# Nanobody variants against a Campylobacter type II secretion system protein

Target sequence: MNFNDILAGLGYTPNDALVDQAKRILSNADLDDAKISHILALNEKLKVFSGFVAMSNSEDVFKIKCESASKEDKDGFNDLVKEWASKYRFKVKKLDGKETYYVLGWE

Starting nanobody, numbered sequentially along the chain: QVQLVESGGGLVQSGDSLRLSCTASGRPVSSLIMGWYRQAPGKRRELVADISRSGSIDYADSVKGRFTISRDNTKDTVYLQMNSLKPEDTAVYYCNAIDFGTRSDYWGKGTQVTVSS

Structure prediction before any mutation:
């Protein structure tokens, strides 16, 4: 899977700077094609909770965020991320007090 | 491995200031995402402030304008300056480091901050 396809799957318009950032993120977290496919699939599933996967503006990391103010959506979002990370063996770090996770890698 | 040691907690009066320190070893602090969390009795642990490797800073809404996170790369130390303390700030404060090299995060043992009215 090339970086342009990954970026488009996350809703970006690809350019050289975004491709360079995506390369660093995949390297930092040791993400192969199978893991990237799981991340893209998660991105689609999160939409029901107003959630998404994005590249962080301040770090070379994928973030998983929820932007809903609804407690029901936040609970569904957190349950989905936890179940997904356990199923596919992702290492995630939740920023407690935010509806945000960093994807650190996998096991 | 990253080891984190917090210091600077204590008992203070409402309106006082405290400065917490967190010293990292095993990795340069400049290579880590550093953050302060707190946990009050009976509550979930919450992010207070973090500083990215590039120096970008974020704060919890409850502490904006009162708390300041800073980093001294030459001392491998992160600080939390806490001004205008309130009883609601009473908690154990924990330092956290995210290390992409080990793909893990690490916690200090925490330091107690108690703010009396």

Every structure, and every verdict on whether binding rose, fell or held, was computed rather than measured.

## CDR2 and CDR3

The first variant had lysine in place of Arg53 and tyrosine in place of Ser54, both in CDR2. Put simply, it was predicted to stick less tightly than the starting design, which remained the template. Arg53 had held the target's Glu59 through packing, a salt bridge and a backbone hydrogen bond, while Ser54 had hydrogen-bonded to the backbone of target Ser58. Lysine kept the charge but perhaps lacked arginine's reach, although neither new residue could be placed reliably.

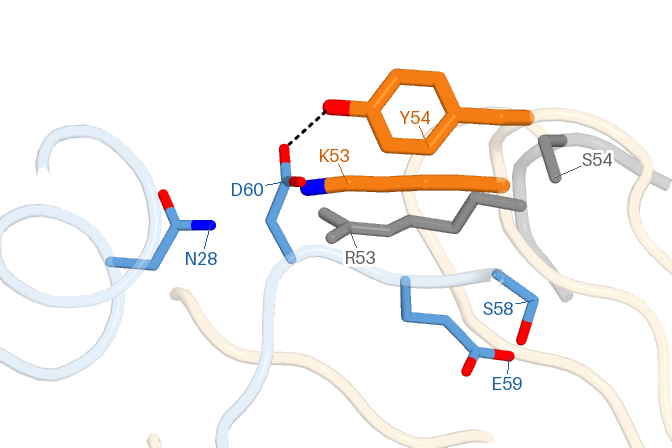
Lysine in place of Arg53 and tyrosine in place of Ser54 near target Ser58 and Glu59, with old side chains gray, new ones orange and target residues blue. Here and below, any dashes link polar atoms that lie close in one sampled model; some don't hold up in repeat predictions, and the text doesn't count them.

Histidine in place of Arg53, with leucine in place of Arg103 in CDR3, was predicted to be detrimental relative to the template. Arg103 had hydrogen-bonded to the backbone of the target's Asn28 and lain against its Asp30 and Leu104. The variant's position was uncertain, but giving up both positive charges beside acidic target loops was a plausible cost.

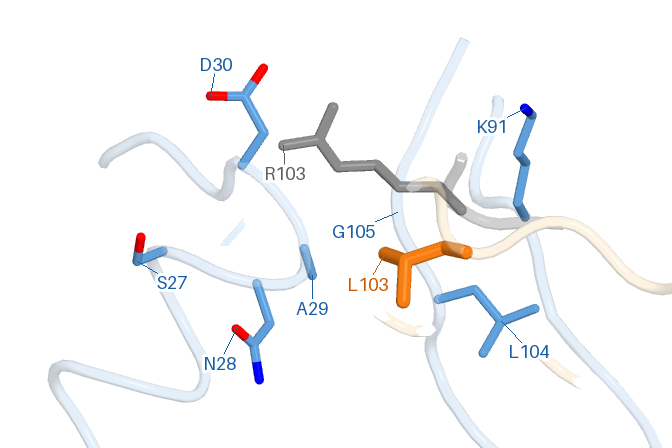
Leucine in place of Arg103, laid onto the template's pose near target Asn28, Asp30 and Leu104.

The variant with lysine in place of Arg53 and glycine in place of Ser104 in CDR3 engaged the target less strongly than the template in the prediction. No clear binding mode emerged. Ser104 had only grazed the target's Lys91 and Leu104, so suspicion fell on losing the arginine at target Glu59, though glycine might also have loosened CDR3.

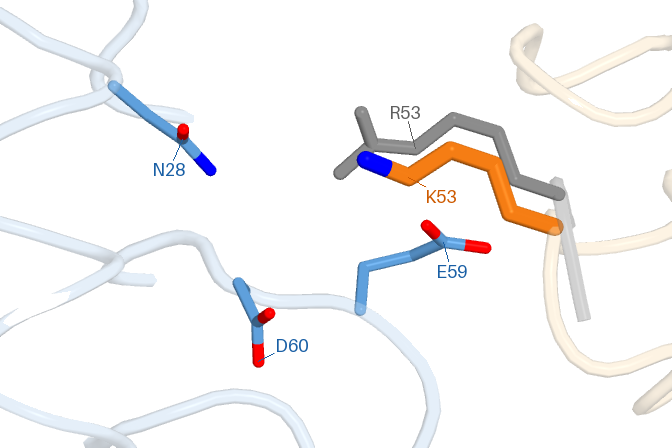
Lysine in place of Arg53 near target Asn28, Glu59 and Asp60.

Following the introduction of asparagine in place of Ser54 and threonine in place of Ile57, both in CDR2, the complex showed improved predicted binding. Asn54 kept the hydrogen bond to the backbone of target Ser58 and also packed against that residue. Position 57 made no lasting target contact before or after. The added packing may have helped, but the replacements were not tested apart. Both were carried into the new template.

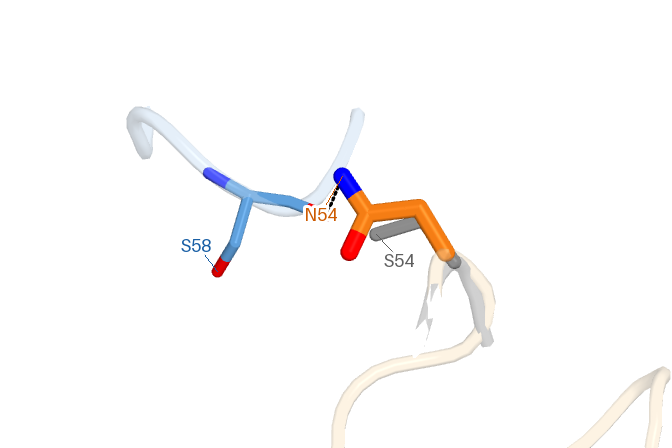
Asparagine in place of Ser54 beside target Ser58.

## CDR3, CDR2 and the target's strands

With glutamine in place of Ser56 in CDR2 and tryptophan in place of Arg103, the modelled complex seemed far more loosely bound than the template. Ser56 had merely brushed target Ser58. Arg103, besides its contacts with target Asn28, Asp30 and Leu104, made a backbone hydrogen bond to target Lys91 in this template. The variant had no dependable orientation, but a rigid, neutral indole was probably a poor substitute for that flexible cation.

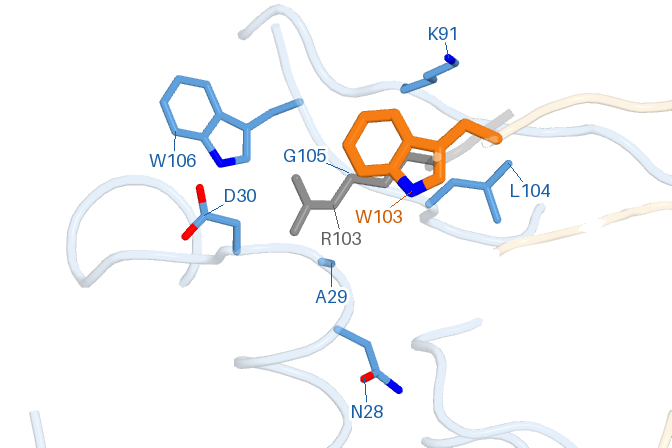
Tryptophan in place of Arg103 near target Asn28, Asp30, Lys91 and Leu104.

Lysine in place of Asn96 and valine in place of Ile98, both in CDR3, were predicted to make the binder stick much less tightly. Ile98 had nestled against the target's Lys93, Tyr102 and Leu104, and Asn96 had just reached the same lysine. Valine may have underfilled that surface while the added charge repelled target Lys93, though the new contacts were unresolved.

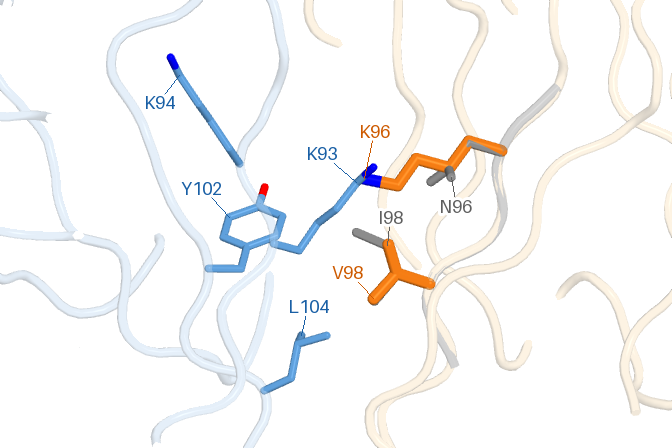
Lysine in place of Asn96 and valine in place of Ile98, laid onto the template's pose near target Lys93, Tyr102 and Leu104.

Threonine in place of Ser52 in CDR2, with lysine in place of Ile98, was expected to be highly detrimental relative to the template. Ser52 had fitted against the target's Ser58 and Glu59, where a branched side chain might have been crowded. No convincing complex emerged, and a likely liability was the positive charge at position 98, on a largely nonpolar patch beside target Lys93.

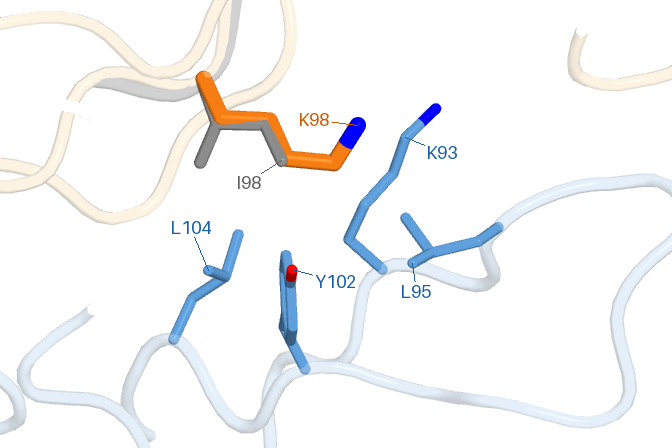
Lysine in place of Ile98, laid onto the template's pose near target Lys93, Tyr102 and Leu104.

The variant with lysine in place of Ser52 and tyrosine in place of Asn96 was computed to engage the target far less strongly than the template. Small residues beside target Glu59 and Lys93, respectively, had become large ones. Crowding may have outweighed any attraction between Lys52 and the target's glutamate, but the geometry was too uncertain to tell.

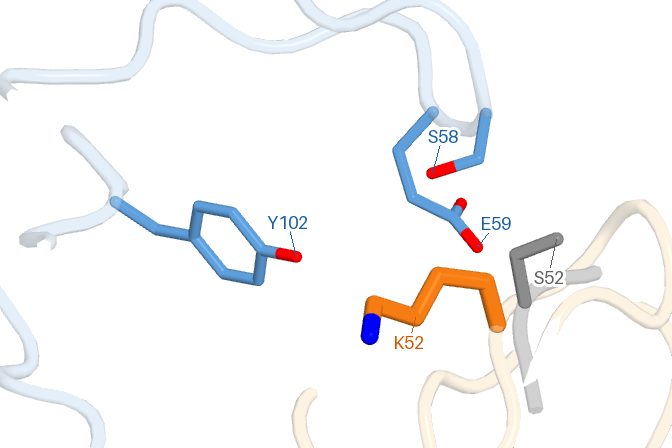
Lysine in place of Ser52 near target Ser58, Glu59 and Tyr102.

After aspartate was put in place of Asn96 and tryptophan in place of Ser104, the complex showed severely impaired predicted binding. In this template Ser104 hydrogen-bonded to target Lys91, an interaction a bulky indole seemed unlikely to preserve. Aspartate could in principle have paired with target Lys93, but there was no trustworthy structure to support that.

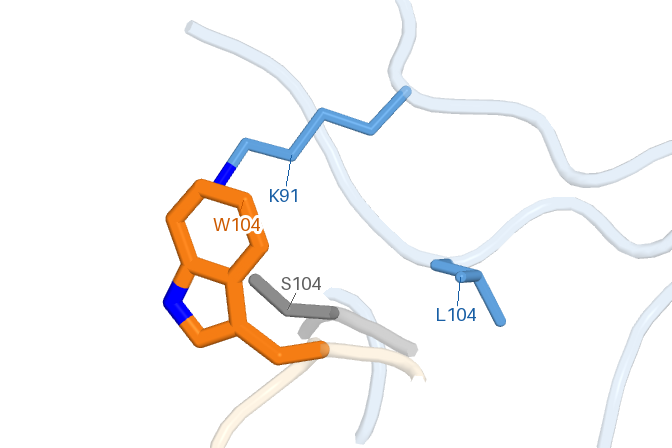
Tryptophan in place of Ser104 near target Lys91 and Leu104.

## CDR1 and CDR3

With arginine in place of Ile33 in CDR1 and glutamate in place of Asp105 in CDR3, the predicted complex seemed much more loosely bound. Ile33 had rested on the target's Glu59 and Tyr102, and Asp105 had packed against its Lys93 and formed a salt bridge there. The variant could not be positioned with confidence. Arginine may have spoiled the compact nonpolar fit, or the longer acid may have misaligned the bridge.

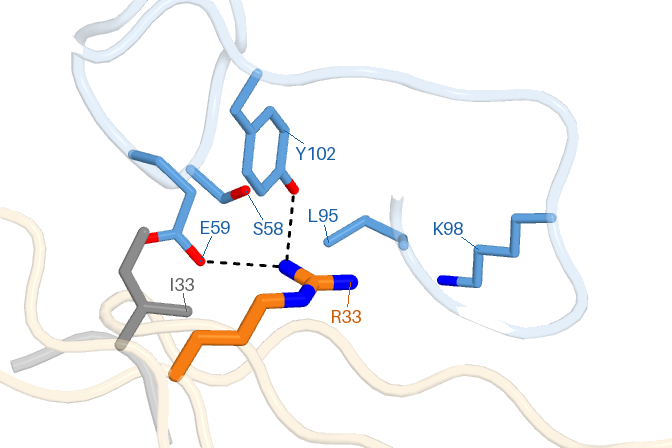
Arginine in place of Ile33 near target Glu59, Lys98 and Tyr102.

Serine in place of Arg103 and tryptophan in place of Ser104 made the binder stick far less tightly in the calculation. The old pair had linked the target's Asn28, Asp30, Lys91 and Leu104. Serine was presumably too short to span that surface, and tryptophan lacked the hydroxyl of Ser104, although where either settled was unclear.

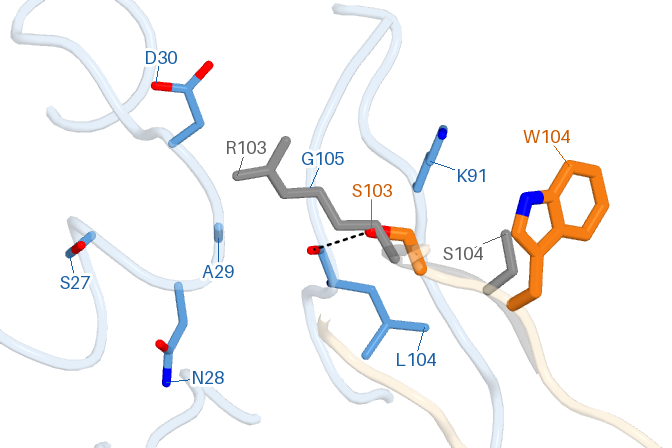
Serine in place of Arg103 and tryptophan in place of Ser104 near target Asn28, Asp30, Lys91 and Leu104.

Valine in place of Ile33, with serine in place of Phe100 in CDR3, was predicted to be strongly detrimental relative to the template. Phe100 had covered the target's Val61 and Leu104, and Ile33 had met its Glu59 and Tyr102. No reliable arrangement was found, but both replacements removed nonpolar surface, suggesting a loss of hydrophobic packing.

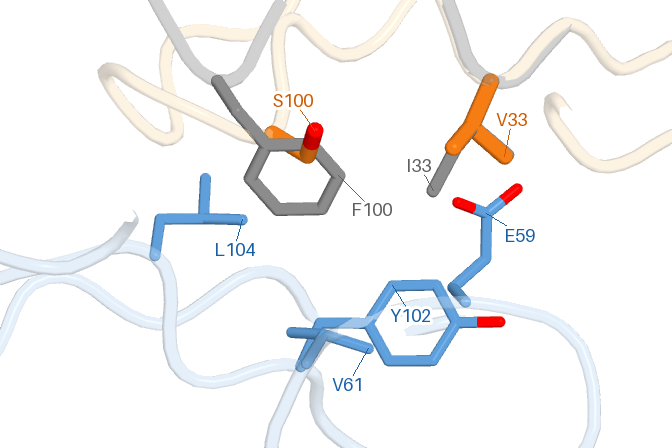
Valine in place of Ile33 and serine in place of Phe100, laid onto the template's pose near target Glu59, Val61, Tyr102 and Leu104.

## The CDR3 tip and its surroundings

The variant with leucine in place of Phe100 and glycine in place of Arg103 was predicted to engage the target less strongly than the template. The nanobody shifted, bringing Leu100 against target Glu59, Tyr102 and Leu104, while Gly103 made only a backbone hydrogen bond to target Lys93. The binder's Tyr37 gained a hydrogen bond to the backbone of target Asp96, and its Asp50 a salt bridge to target Lys98. However, framework Leu47 lost its backbone pairing with target Asp96, and Ser52 left target Ser58 and Glu59. Arg103 may therefore have helped to fix the orientation.

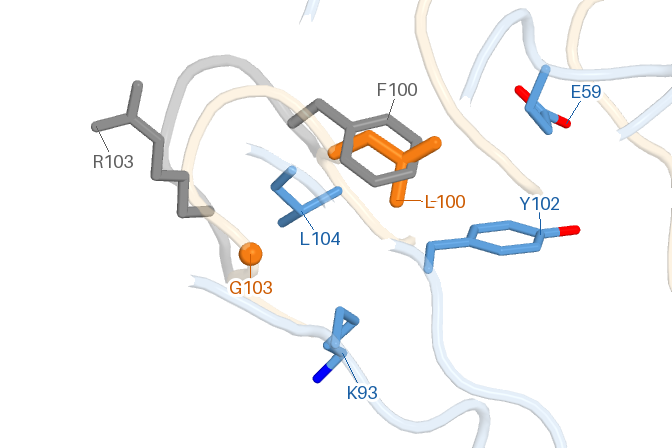
Leucine in place of Phe100 and glycine in place of Arg103 near target Glu59, Lys93, Tyr102 and Leu104, with the template laid onto the new pose.

Following the introduction of serine in place of Asn54 and leucine in place of Phe100, the complex showed greatly improved predicted binding and became the template. Leu100 kept the contact with target Val61 but not target Leu104, and the restored Ser54 only skimmed target Ser58. Arg103 gained a hydrogen bond to the backbone of target Ser27, while Ser52 lost its packing on target Ser58, as did Ile98 on target Leu104. The smaller leucine may have let CDR3 settle with Arg103 still present, but the contacts did not explain so large a gain, and neither replacement was tested alone.

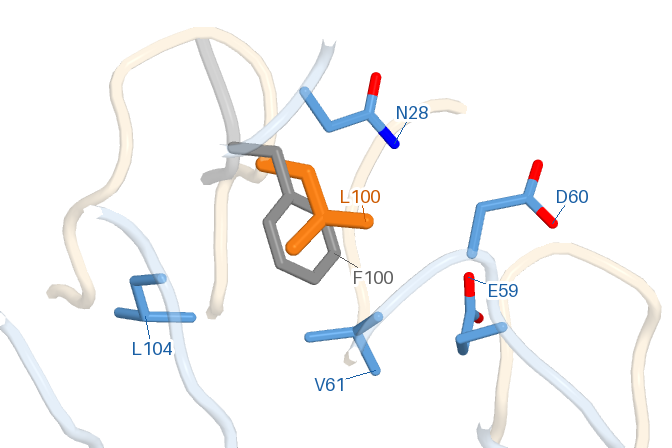
Leucine in place of Phe100 near target Glu59, Val61 and Leu104.

With lysine in place of Ile33 and glutamine in place of Asp105, the modelled complex seemed far more loosely bound than the new template. Its geometry was poorly defined, but neutral glutamine could not have kept the salt bridge to target Lys93. Ile33 had leaned on target Glu59, and a positive charge there again brought no evident compensation.

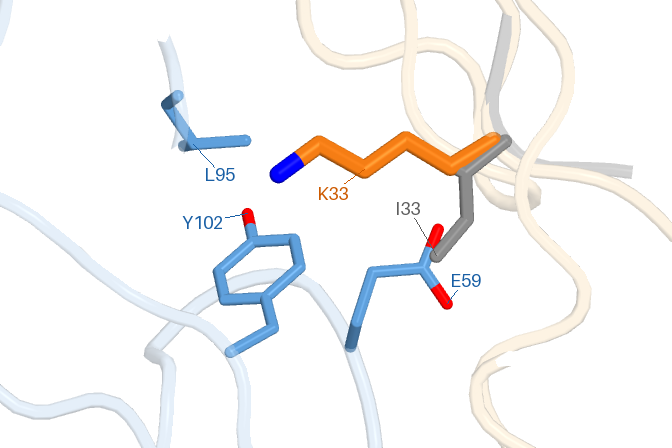
Lysine in place of Ile33, laid onto the template's pose near target Glu59, Leu95 and Tyr102.

Serine in place of Thr102 and asparagine in place of Ser104, both in CDR3, were predicted to leave the binder sticking about as before, so the template stayed. Neither residue at position 102 touched the target consistently. Asn104 gave up the hydrogen bond to target Lys91 and only grazed that residue and target Leu104, suggesting that the bond was dispensable.

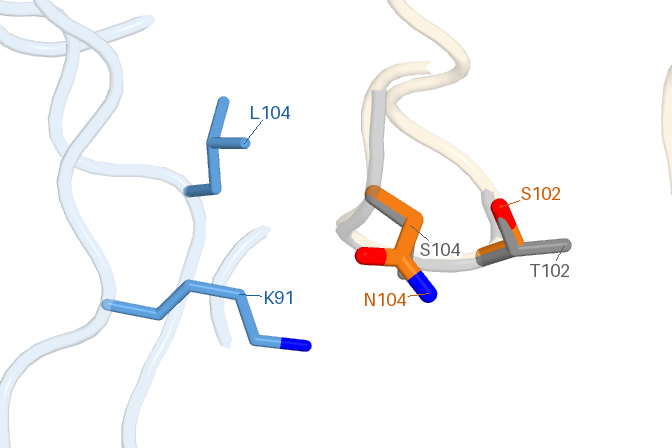
Serine in place of Thr102 and asparagine in place of Ser104 near target Lys91 and Leu104.

## The whole interface

The best design overall was: QVQLVESGGGLVQSGDSLRLSCTASGRPVSSLIMGWYRQAPGKRRELVADISRSGSTDYADSVKGRFTISRDNTKDTVYLQMNSLKPEDTAVYYCNAIDLGTRSDYWGKGTQVTVSS

It carried threonine in place of Ile57 and leucine in place of Phe100, position 54 having returned to serine. It was predicted to bind far better than the start, and its interface was modelled with moderate confidence.

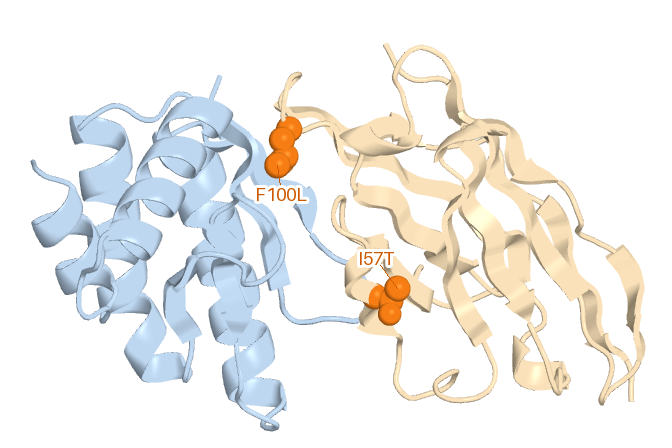
The final complex, with the target pale blue, the binder pale orange and the binder's Thr57 and Leu100 side chains as orange spheres.

The predictions favored a binder with a nonpolar center: Ile33 against target Glu59, Ile98 against target Lys93 and Tyr102, and Leu100 on target Val61. Around it they favored complementary charges, with the binder's Arg45, Arg53, Asp58 and Asp105 bridging to the target's Asp96, Glu59, Lys98 and Lys93, respectively. Framework Leu47 paired backbone to backbone with target Asp96, and the long Arg103 reached the helical backbone at target Ser27 and Asn28.

They disfavored variants that gave up Arg53, Arg103 or Asp105, charged or shortened Ile33 or Ile98, made position 100 small and polar, enlarged Ser52, replaced Asn96 or put tryptophan at 104. Modest polar replacements were tolerated at binder positions 54, 57, 102 and 104. Because replacements always came in pairs, each preference at a single position remained an inference.